# Exploring minibinder substitutions against a bacterial methyltransferase domain protein

The target is a bacterial methyltransferase type 11 domain-containing protein.

Target sequence, possibly a single domain: MYKEKYINSNIIAKGLLKNFFKKIEKISYPIRNELHNILEIGCGHGYSTYELCKIFDKSLLEASDVDFELVQDAQVKNPTIKISTESIYQLNREDESFDLVILLEVLEHLSDPDQALRELYRVSKKYCIISVPDEPLWRILNMVRGSYWGDLGNTPGHVNHWSKSRIERLAGAYFKIITIVRSTPWILLLVKKY

Starting minibinder: DDDEEARRLARKYIRNNDEFNKDNITWYYLAVFPVDDDDDDDDDDDEYLVLFLRITTNDDGTITIHLFVFEFVRVGDGWELEKVQRMT

The predicted pose of the binder on its target:
Amino acid sequence: MYKEKYINSNIIAKGLLKNFFKKIEKISYPIRNELHNILEIGCGHGYSTYELCKIFDKSLLEASDVDFELVQDAQVKNPTIKISTESIYQLNREDESFDLVILLEVLEHLSDPDQALRELYRVSKKYCIISVPDEPLWRILNMVRGSYWGDLGNTPGHVNHWSKSRIERLAGAYFKIITIVRSTPWILLLVKKY
Amino acid sequence: DDDEEARRLARKYIRNNDEFNKDNITWYYLAVFPVDDDDDDDDDDDEYLVLFLRITTNDDGTITIHLFVFEFVRVGDGWELEKVQRMT
Repeated sequence: MYKEKYINSNIIAKGLLKNFFKKIEKISYPIRNELHNILEIGCGHGYSTYELCKIFDKSLLEASDVDFELVQDAQVKNPTIKISTESIYQLNREDESFDLVILLEVLEHLSDPDQALRELYRVSKKYCIISVPDEPLWRILNMVRGSYWGDLGNTPGHVNHWSKSRIERLAGAYFKIITIVRSTPWILLLVKKY
Repeated sequence: DDDEEARRLARKYIRNNDEFNKDNITWYYLAVFPVDDDDDDDDDDDEYLVLFLRITTNDDGTITIHLFVFEFVRVGDGWELEKVQRMT
């Protein structure tokens, strides 16, 4: 009798986010035994870091963001994770120092995504996981009803618009693409350093 | 799993219903996921949602797009379609 209110924007957004992290778990499963340290760049408020700790051994995971206030929030949410302030354009990390580098929902905000990918390449030893919004799909979803997707972070500050083909070309210039999948409304890549 | 089964059942329902299976209608799959009720101690999800866009080509060539949700609930060992809802 109380089922009429079960389907709303919050339920849909939560479900899509759950799928996103399940997809990260699924694509990373074949490489798990090769990972001895992991860096998440652009962790924001630390919600993704919290979810990544359910997927990976949190003792292997570090995170960073350029925004000091976001790092403070992320640290509160993830008290056992080392979280640092740094820019993706000049990471305070040595060459090939992380087996896996994770970049979720960052490239769409960057004025120089090529420089960011060069830094990802420099710091990574083996693999990267990258996600971007699927902009053609987002345009369709917003025409249907934008309010359903508001909690998913489709902000007006996107300076880069990614399609599956565009992110595949850009990432492919730096990495070998192992897997590229859609997790509505995002595109998710697992890539390997040559 | 259960998400693959729910998706399959939704497509079967679309295929088998004349109102849904028309030449001018295309169903674009978006996602499938469980909805956790947090009922006491149930280790399996009680409900799955399957999301589609219904894309209609109108007679004048224009396109109408609606979001649809198929709600499946666990009944015994299987899943039954509870509701098909147009969200827009």

All structures and outcomes here are computed rather than measured, so read every effect on binding as a prediction.

## 1. What do the binder substitutions p.Asp42Trp, p.Lys83Ser and p.Met87Gln do?

Predicted affinity stays about level, and the starting design remains the running best. Like methionine, binder Gln87 rests against target Ile7 and Tyr148, while its amide adds hydrogen bonds to Tyr148 and the backbone of Lys5 and Ile7. Binder Ser83 meets target Lys3, and position 42 stays unengaged. Binder Leu49 and Val69 lose their packing against target Ile7, which may offset the new bonds.

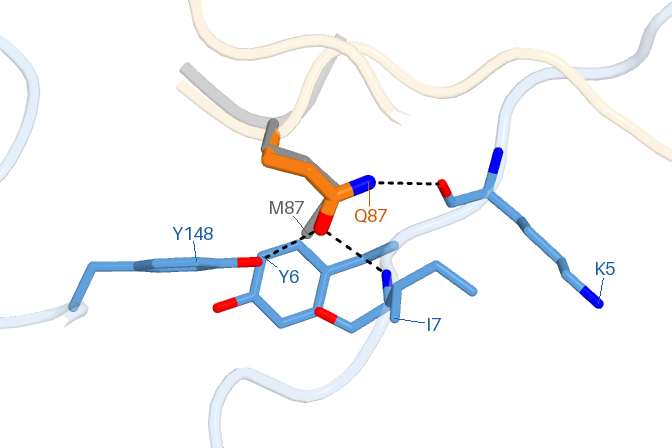
The p.Met87Gln site, with the old side chain gray, the new one orange, and target Lys5, Tyr6, Ile7 and Tyr148 blue. The close-ups each come from a single predicted structure, whose polar contacts are dashed; a bond that most other predictions lack is treated as absent in the text.

## 2. How does the binder fare with p.Ala31Leu and p.Glu82Asp?

Predicted affinity falls sharply, and the candidate is dropped. Ala31, on the binder's first strand, only grazes target Leu16 and Asn19, and binder Glu82 has no lasting contact. The candidate yields no reliable bound structure. Leucine may suit the partly polar surroundings poorly, but neither substitution is tested alone.

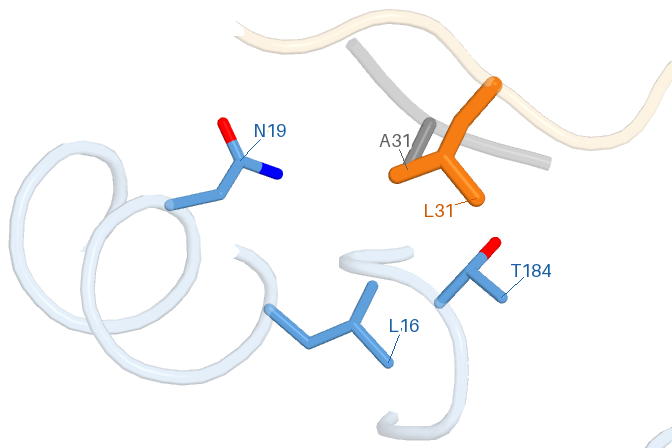
The p.Ala31Leu site with target Leu16, Asn19 and Thr184.

## 3. What follows from p.Pro34Gly, p.Lys83Ser and p.Thr88Asn?

Predicted affinity rises, making this candidate the running best. Binder Gly34 forms a backbone hydrogen bond with target Lys18, which proline only brushed, perhaps because glycine frees the backbone. Binder Asn88 settles against target Val144, where threonine made slight contact, while binder Ser83 has no steady partner. Binder Asp45 also gains a salt bridge to target Lys18, and binder Ile65 reaches target Ile140. The credit belongs to the set.

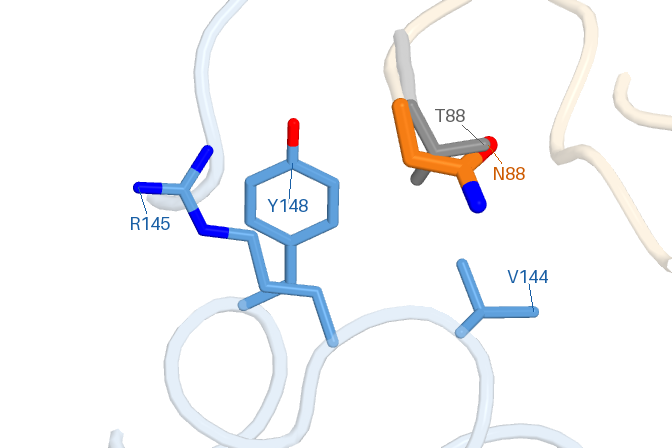
The p.Thr88Asn site with target Val144, Arg145 and Tyr148.

## 4. What happens with p.Ala31Glu and p.Met87Gln?

The calculation shows no clear preference, so the running best stands. Reaching farther than alanine, binder Glu31 lies against target Leu16 and Thr184, forms a salt bridge with Lys23 and hydrogen bonds to the Thr184 backbone. However, binder Gln87 gives up methionine's packing on target Ile7 and Tyr148, although it hydrogen bonds to the latter. The binder also shifts, and its Val32 loses a backbone bond to target Asn19. Gains and losses may cancel.

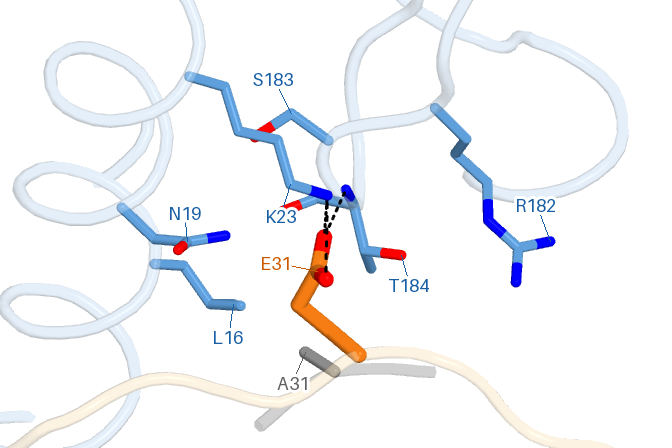
The p.Ala31Glu site with target Leu16, Asn19, Lys23 and Thr184.

## 5. What is the effect of p.Val32Thr and p.Asp40Tyr?

Predicted affinity holds steady, and neither substitution is kept. Binder position 32 bonds to target Asn19 through its backbone, which threonine supplies just as valine does. Binder loop position 40 has no stable contact either way.

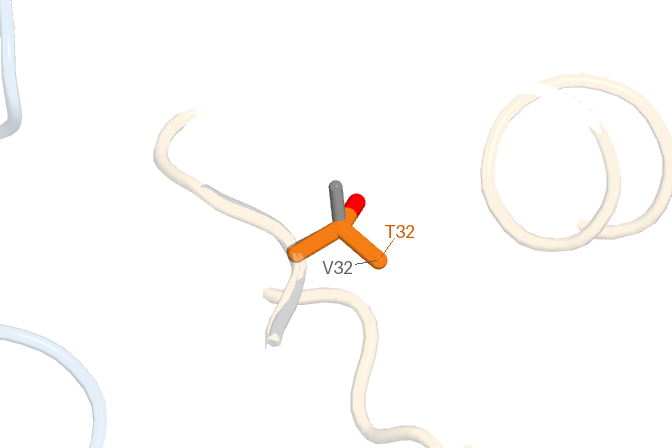
The p.Val32Thr site, with no target residue close enough to draw.

## 6. How do p.Arg11Lys, p.Ala31Glu and p.Met87Gln perform together?

There is no clear predicted gain or loss, and the running best is retained. Binder position 11 stays off the interface. Binder Glu31 repeats its contacts from candidate 4 and adds a hydrogen bond to target Asn19. Binder Gln87 again lacks methionine's packing, and binder Leu67 leaves target Tyr148, suggesting a similar trade of nonpolar contact for polar bonds.

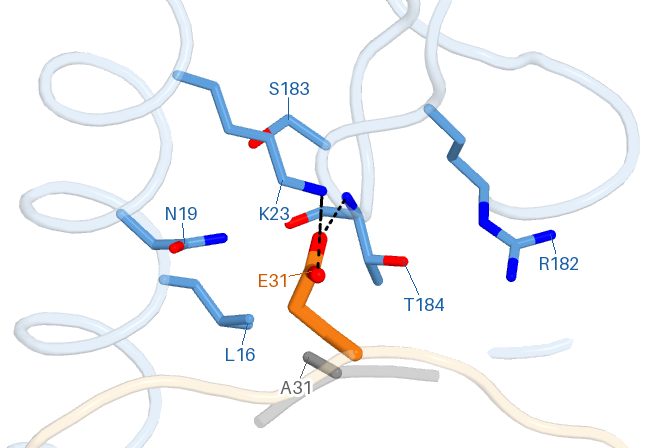
The p.Ala31Glu substitution beside target Leu16, Asn19, Lys23 and Thr184.

## 7. What comes of p.Asp40Tyr and p.Thr62Ser?

Predicted binding is essentially unchanged, so the candidate is set aside. Neither binder position engages the target consistently before or after, which probably explains the indifference.

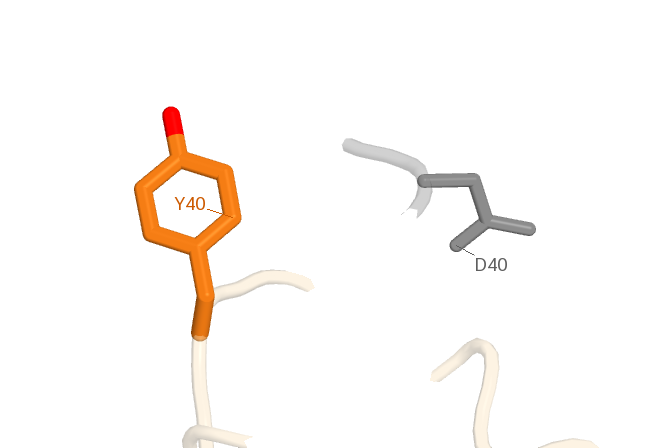
The p.Asp40Tyr site, with the old binder laid onto the new pose and no target residue near enough to draw.

## 8. What results from pairing p.Ala31Glu with p.Glu71Leu?

The pair is predicted to boost binding and joins the running best. Where alanine made only glancing contact, binder Glu31 packs against target Leu16 and Thr184, hydrogen bonds to Asn19 and Thr184, and pairs its charge with Lys23. On the binder's third strand, Leu71 rests on target Lys5, presumably along its hydrocarbon stem, whereas glutamate lay against Ile7.

Binder Tyr28 and the Tyr29 backbone gain hydrogen bonds to target Arg182, although binder Val32 and Asp45 release target Asn19 and Lys18, respectively. Unlike candidates 4 and 6, this one keeps binder Met87 and adds Leu71, and either difference could matter.

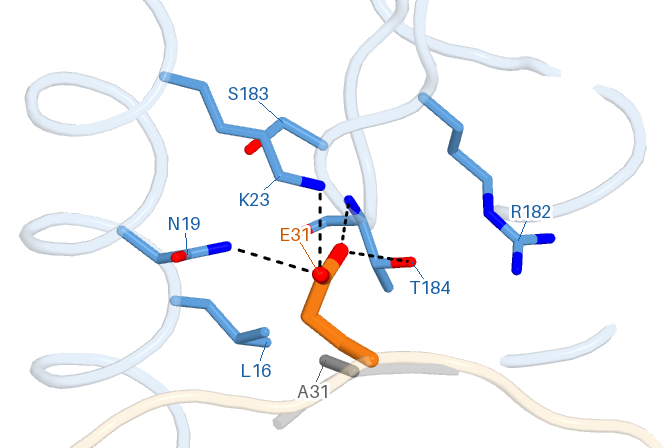
The p.Ala31Glu site with target Leu16, Asn19, Lys23, Arg182 and Thr184.

## 9. Where do p.Tyr29Phe and p.Asp40Tyr take the design?

Predicted affinity remains much the same, and neither is carried forward. Binder Phe29 preserves the backbone bond to target Arg182, so tyrosine's hydroxyl appears dispensable. Binder position 40 again finds no partner.

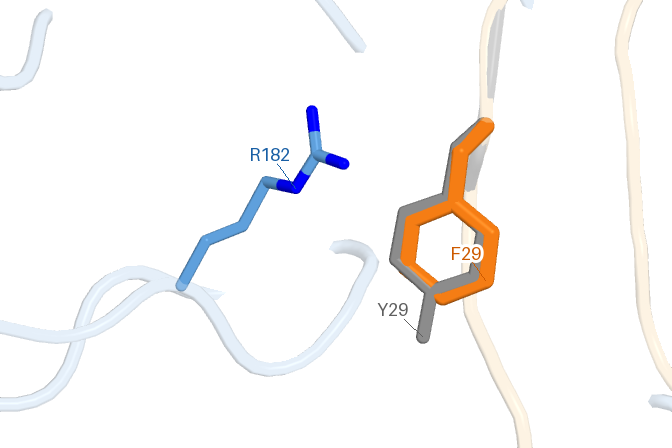
The p.Tyr29Phe site with target Arg182.

## 10. How does the design respond to p.Leu51Arg and p.Leu67Phe?

This candidate is strongly disfavored by the calculation and is discarded. In the running best, binder Leu51 sits at the edge of target Ile12 and Leu16, and binder Leu67 leans on target Trp149. The candidate cannot be placed with confidence. Burying arginine's charge in this nonpolar region is a plausible cause, as is crowding by phenylalanine.

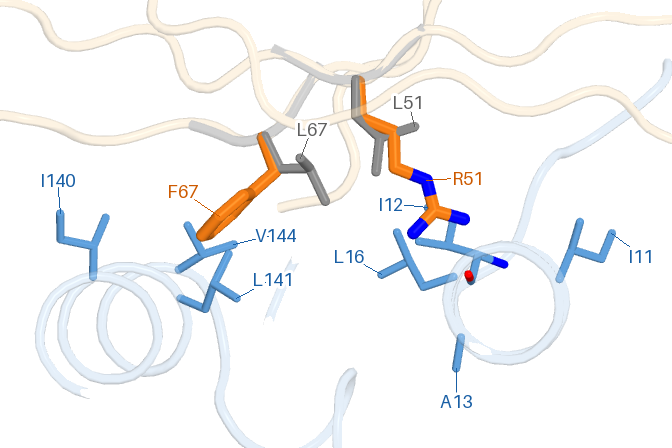
The p.Leu51Arg and p.Leu67Phe variant laid onto the earlier design's pose, with target Ile12, Leu16, Ile140, Leu141 and Val144.

## 11. What do p.Glu31Ala and p.Met87Ile bring?

They bring a predicted loss, so the running best stays. Alanine at binder position 31 cannot maintain the salt bridge to target Lys23 or the hydrogen bonds to Asn19 and Thr184. Binder Tyr28 and Tyr29 also let go of target Arg182. Binder Ile87 only skims target Ile7 and Ile12, whereas methionine packed against Asn8 and Ile12 and made a backbone bond to Tyr148. Both substitutions may contribute.

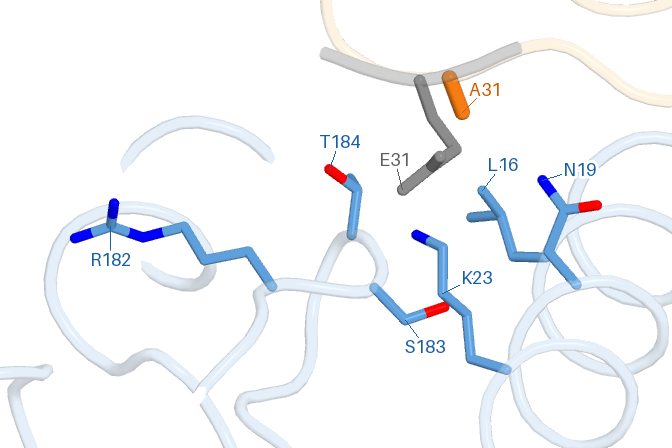
The p.Glu31Ala site with target Leu16, Asn19, Lys23 and Thr184.

## 12. What is the outcome of p.Asp36Arg, p.Glu47Gln and p.Val69Leu?

Predicted affinity decreases, and none is kept. Binder Leu69 fits more closely against target Ile7 and Ile12 than valine did. But reversing the charge of binder Asp36 removes its salt bridge to target Lys18, and neutralizing binder Glu47 removes its bridge to target Lys5. The lost charge pairing likely outweighs the added packing.

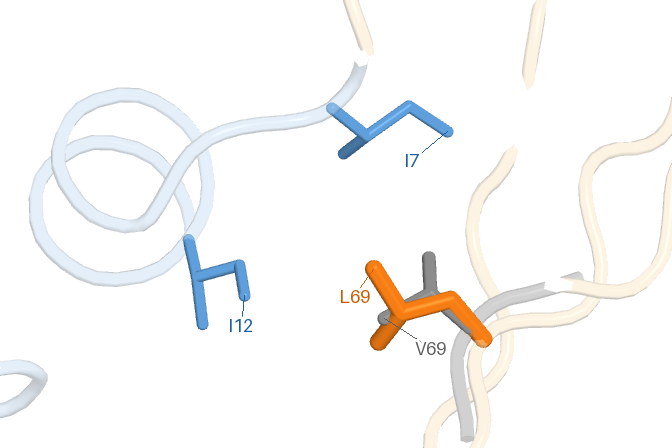
The p.Val69Leu site with target Ile7 and Ile12.

## 13. How does a candidate with p.Phe33Tyr and p.Glu82Asp compare?

These substitutions are predicted to diminish binding and are left behind. Binder Phe33 lies across Ile12, Gly15, Leu16 and Asn19 of a target helix. Tyrosine exchanges the Ile12 packing for a hydrogen bond to that residue's backbone, which may not repay the cost of taking a hydroxyl out of water. Binder Asp36 also loses its bridge to target Lys18, while binder position 82 remains marginal.

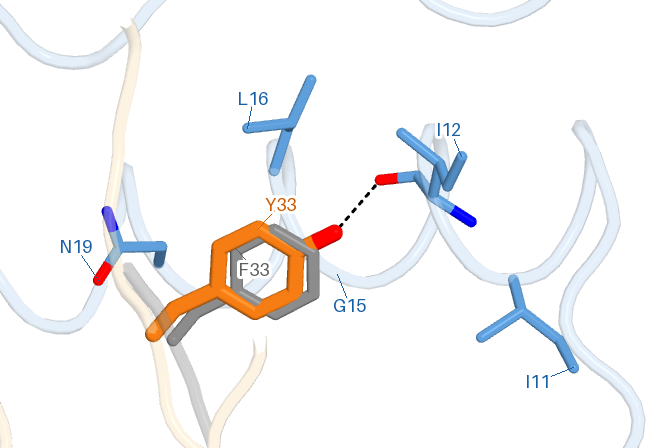
The p.Phe33Tyr site with target Ile11, Ile12, Gly15, Leu16 and Asn19.

## 14. What happens when p.Tyr28Gln accompanies p.Met87Ile?

Predicted affinity falls, leaving the running best in place. Binder Tyr28 both packs and hydrogen bonds with target Arg182, and glutamine does neither. Binder Ile87 contacts target Ile7 and Ile12 but lacks the backbone bond to Tyr148. Since candidate 11 also carries p.Met87Ile, isoleucine could be a shared cause, though its effect is never isolated.

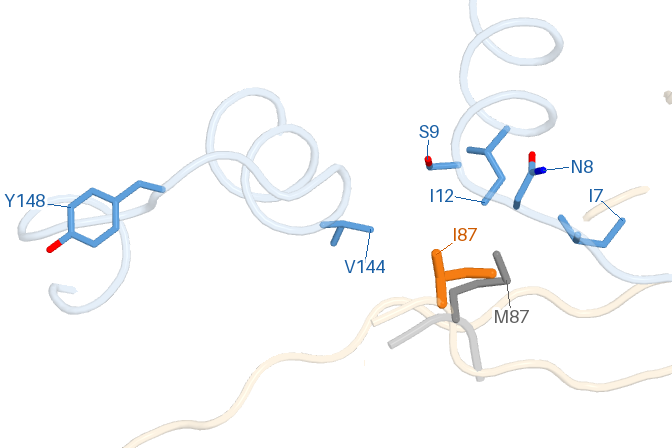
The p.Met87Ile site with target Ile7, Asn8, Ile12 and Tyr148.

## 15. What do p.Tyr29Phe, p.Asp37Glu and p.Asp42Trp do together?

The calculation puts this candidate about level with the running best, which is retained. Binder Phe29 again keeps the backbone bond to target Arg182. In the binder's acidic loop, Trp42 finds no lasting contact and Glu37 merely brushes target Lys5.

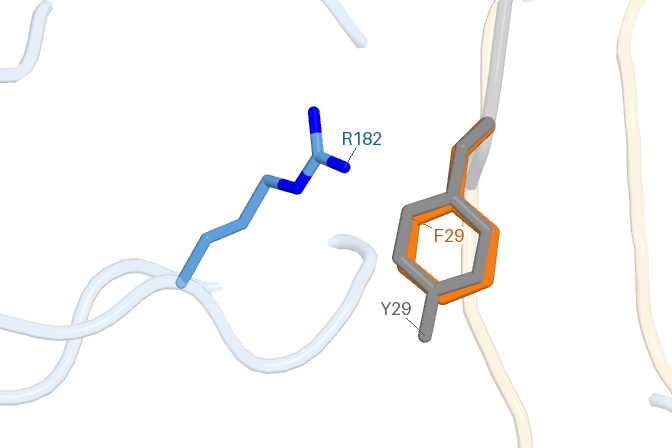
The p.Tyr29Phe substitution beside target Arg182.

## 16. How do p.Glu47Ile and p.Leu53Gly play out?

The predicted loss is large, and the candidate is rejected. Binder Ile47 still touches target Lys5 but cannot form glutamate's salt bridge. Binder Gly53 loses leucine's slight contact with target Ile140 and Val144, and packing on target Arg182 and Trp149 is lost elsewhere. These contacts do not clearly explain so large an effect; glycine may also destabilize the binder's second strand.

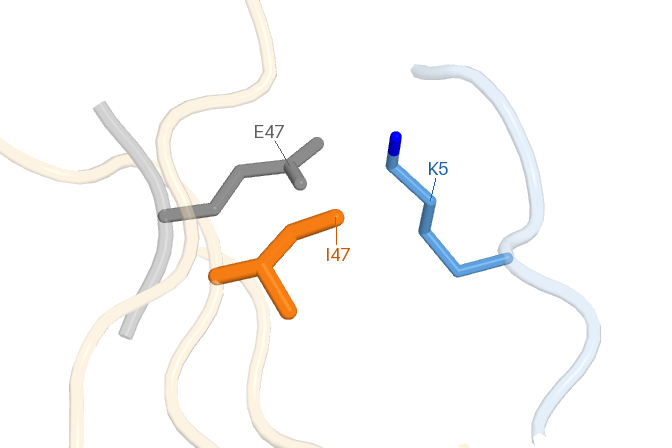
The p.Glu47Ile site with target Lys5.

## What does this target want from a binder?

The overall best is candidate 8, which carries p.Pro34Gly, p.Lys83Ser and p.Thr88Asn from candidate 3, plus p.Ala31Glu and p.Glu71Leu. Its predicted affinity exceeds that of the starting design, and its interface is modeled with confidence.

Final sequence: DDDEEARRLARKYIRNNDEFNKDNITWYYLEVFGVDDDDDDDDDDDEYLVLFLRITTNDDGTITIHLFVFLFVRVGDGWELESVQRMN

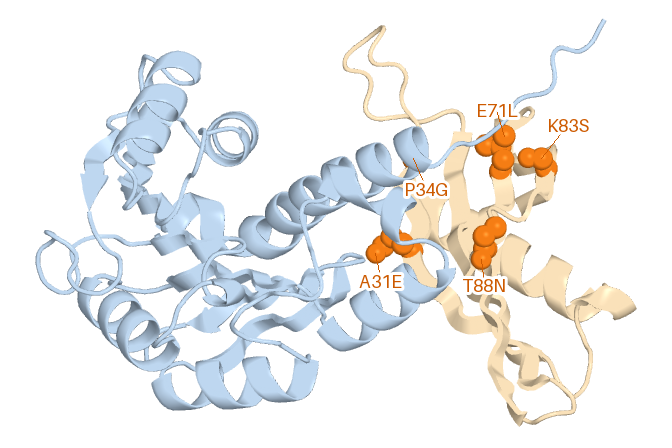
The final complex, with the target pale blue, the binder pale orange and side chains that differ from the start as orange spheres.

The predictions favor a binder whose first strand makes backbone bonds to target Arg182 and Thr184. Along that strand, they favor tyrosine at 28 against target Arg182, glutamate at 31 among target Asn19, Lys23 and Thr184, and phenylalanine at 33 over the target helix around Gly15.

They also favor acidic side chains opposite the target's lysines: binder Asp36, Asp45 and Glu47 pair with target Lys18, Lys22 and Lys5, respectively. Nonpolar side chains complete the fit, with binder Leu49 on target Ile7, binder Ile65 and Leu67 on target Ile140, Met143 and Trp149, binder Leu71 on target Lys5, and binder Met87 on target Asn8 and Ile12.

Binder loop positions 40 and 42 appear tolerant, as does phenylalanine at 29. Because substitutions always come in groups, individual preferences remain inferences. With that caution, the predictions favor keeping the binder's acids at 36 and 47 and avoiding glutamine at 28, leucine at 31, tyrosine at 33, arginine at 51 with phenylalanine at 67, glycine at 53 and isoleucine at 87.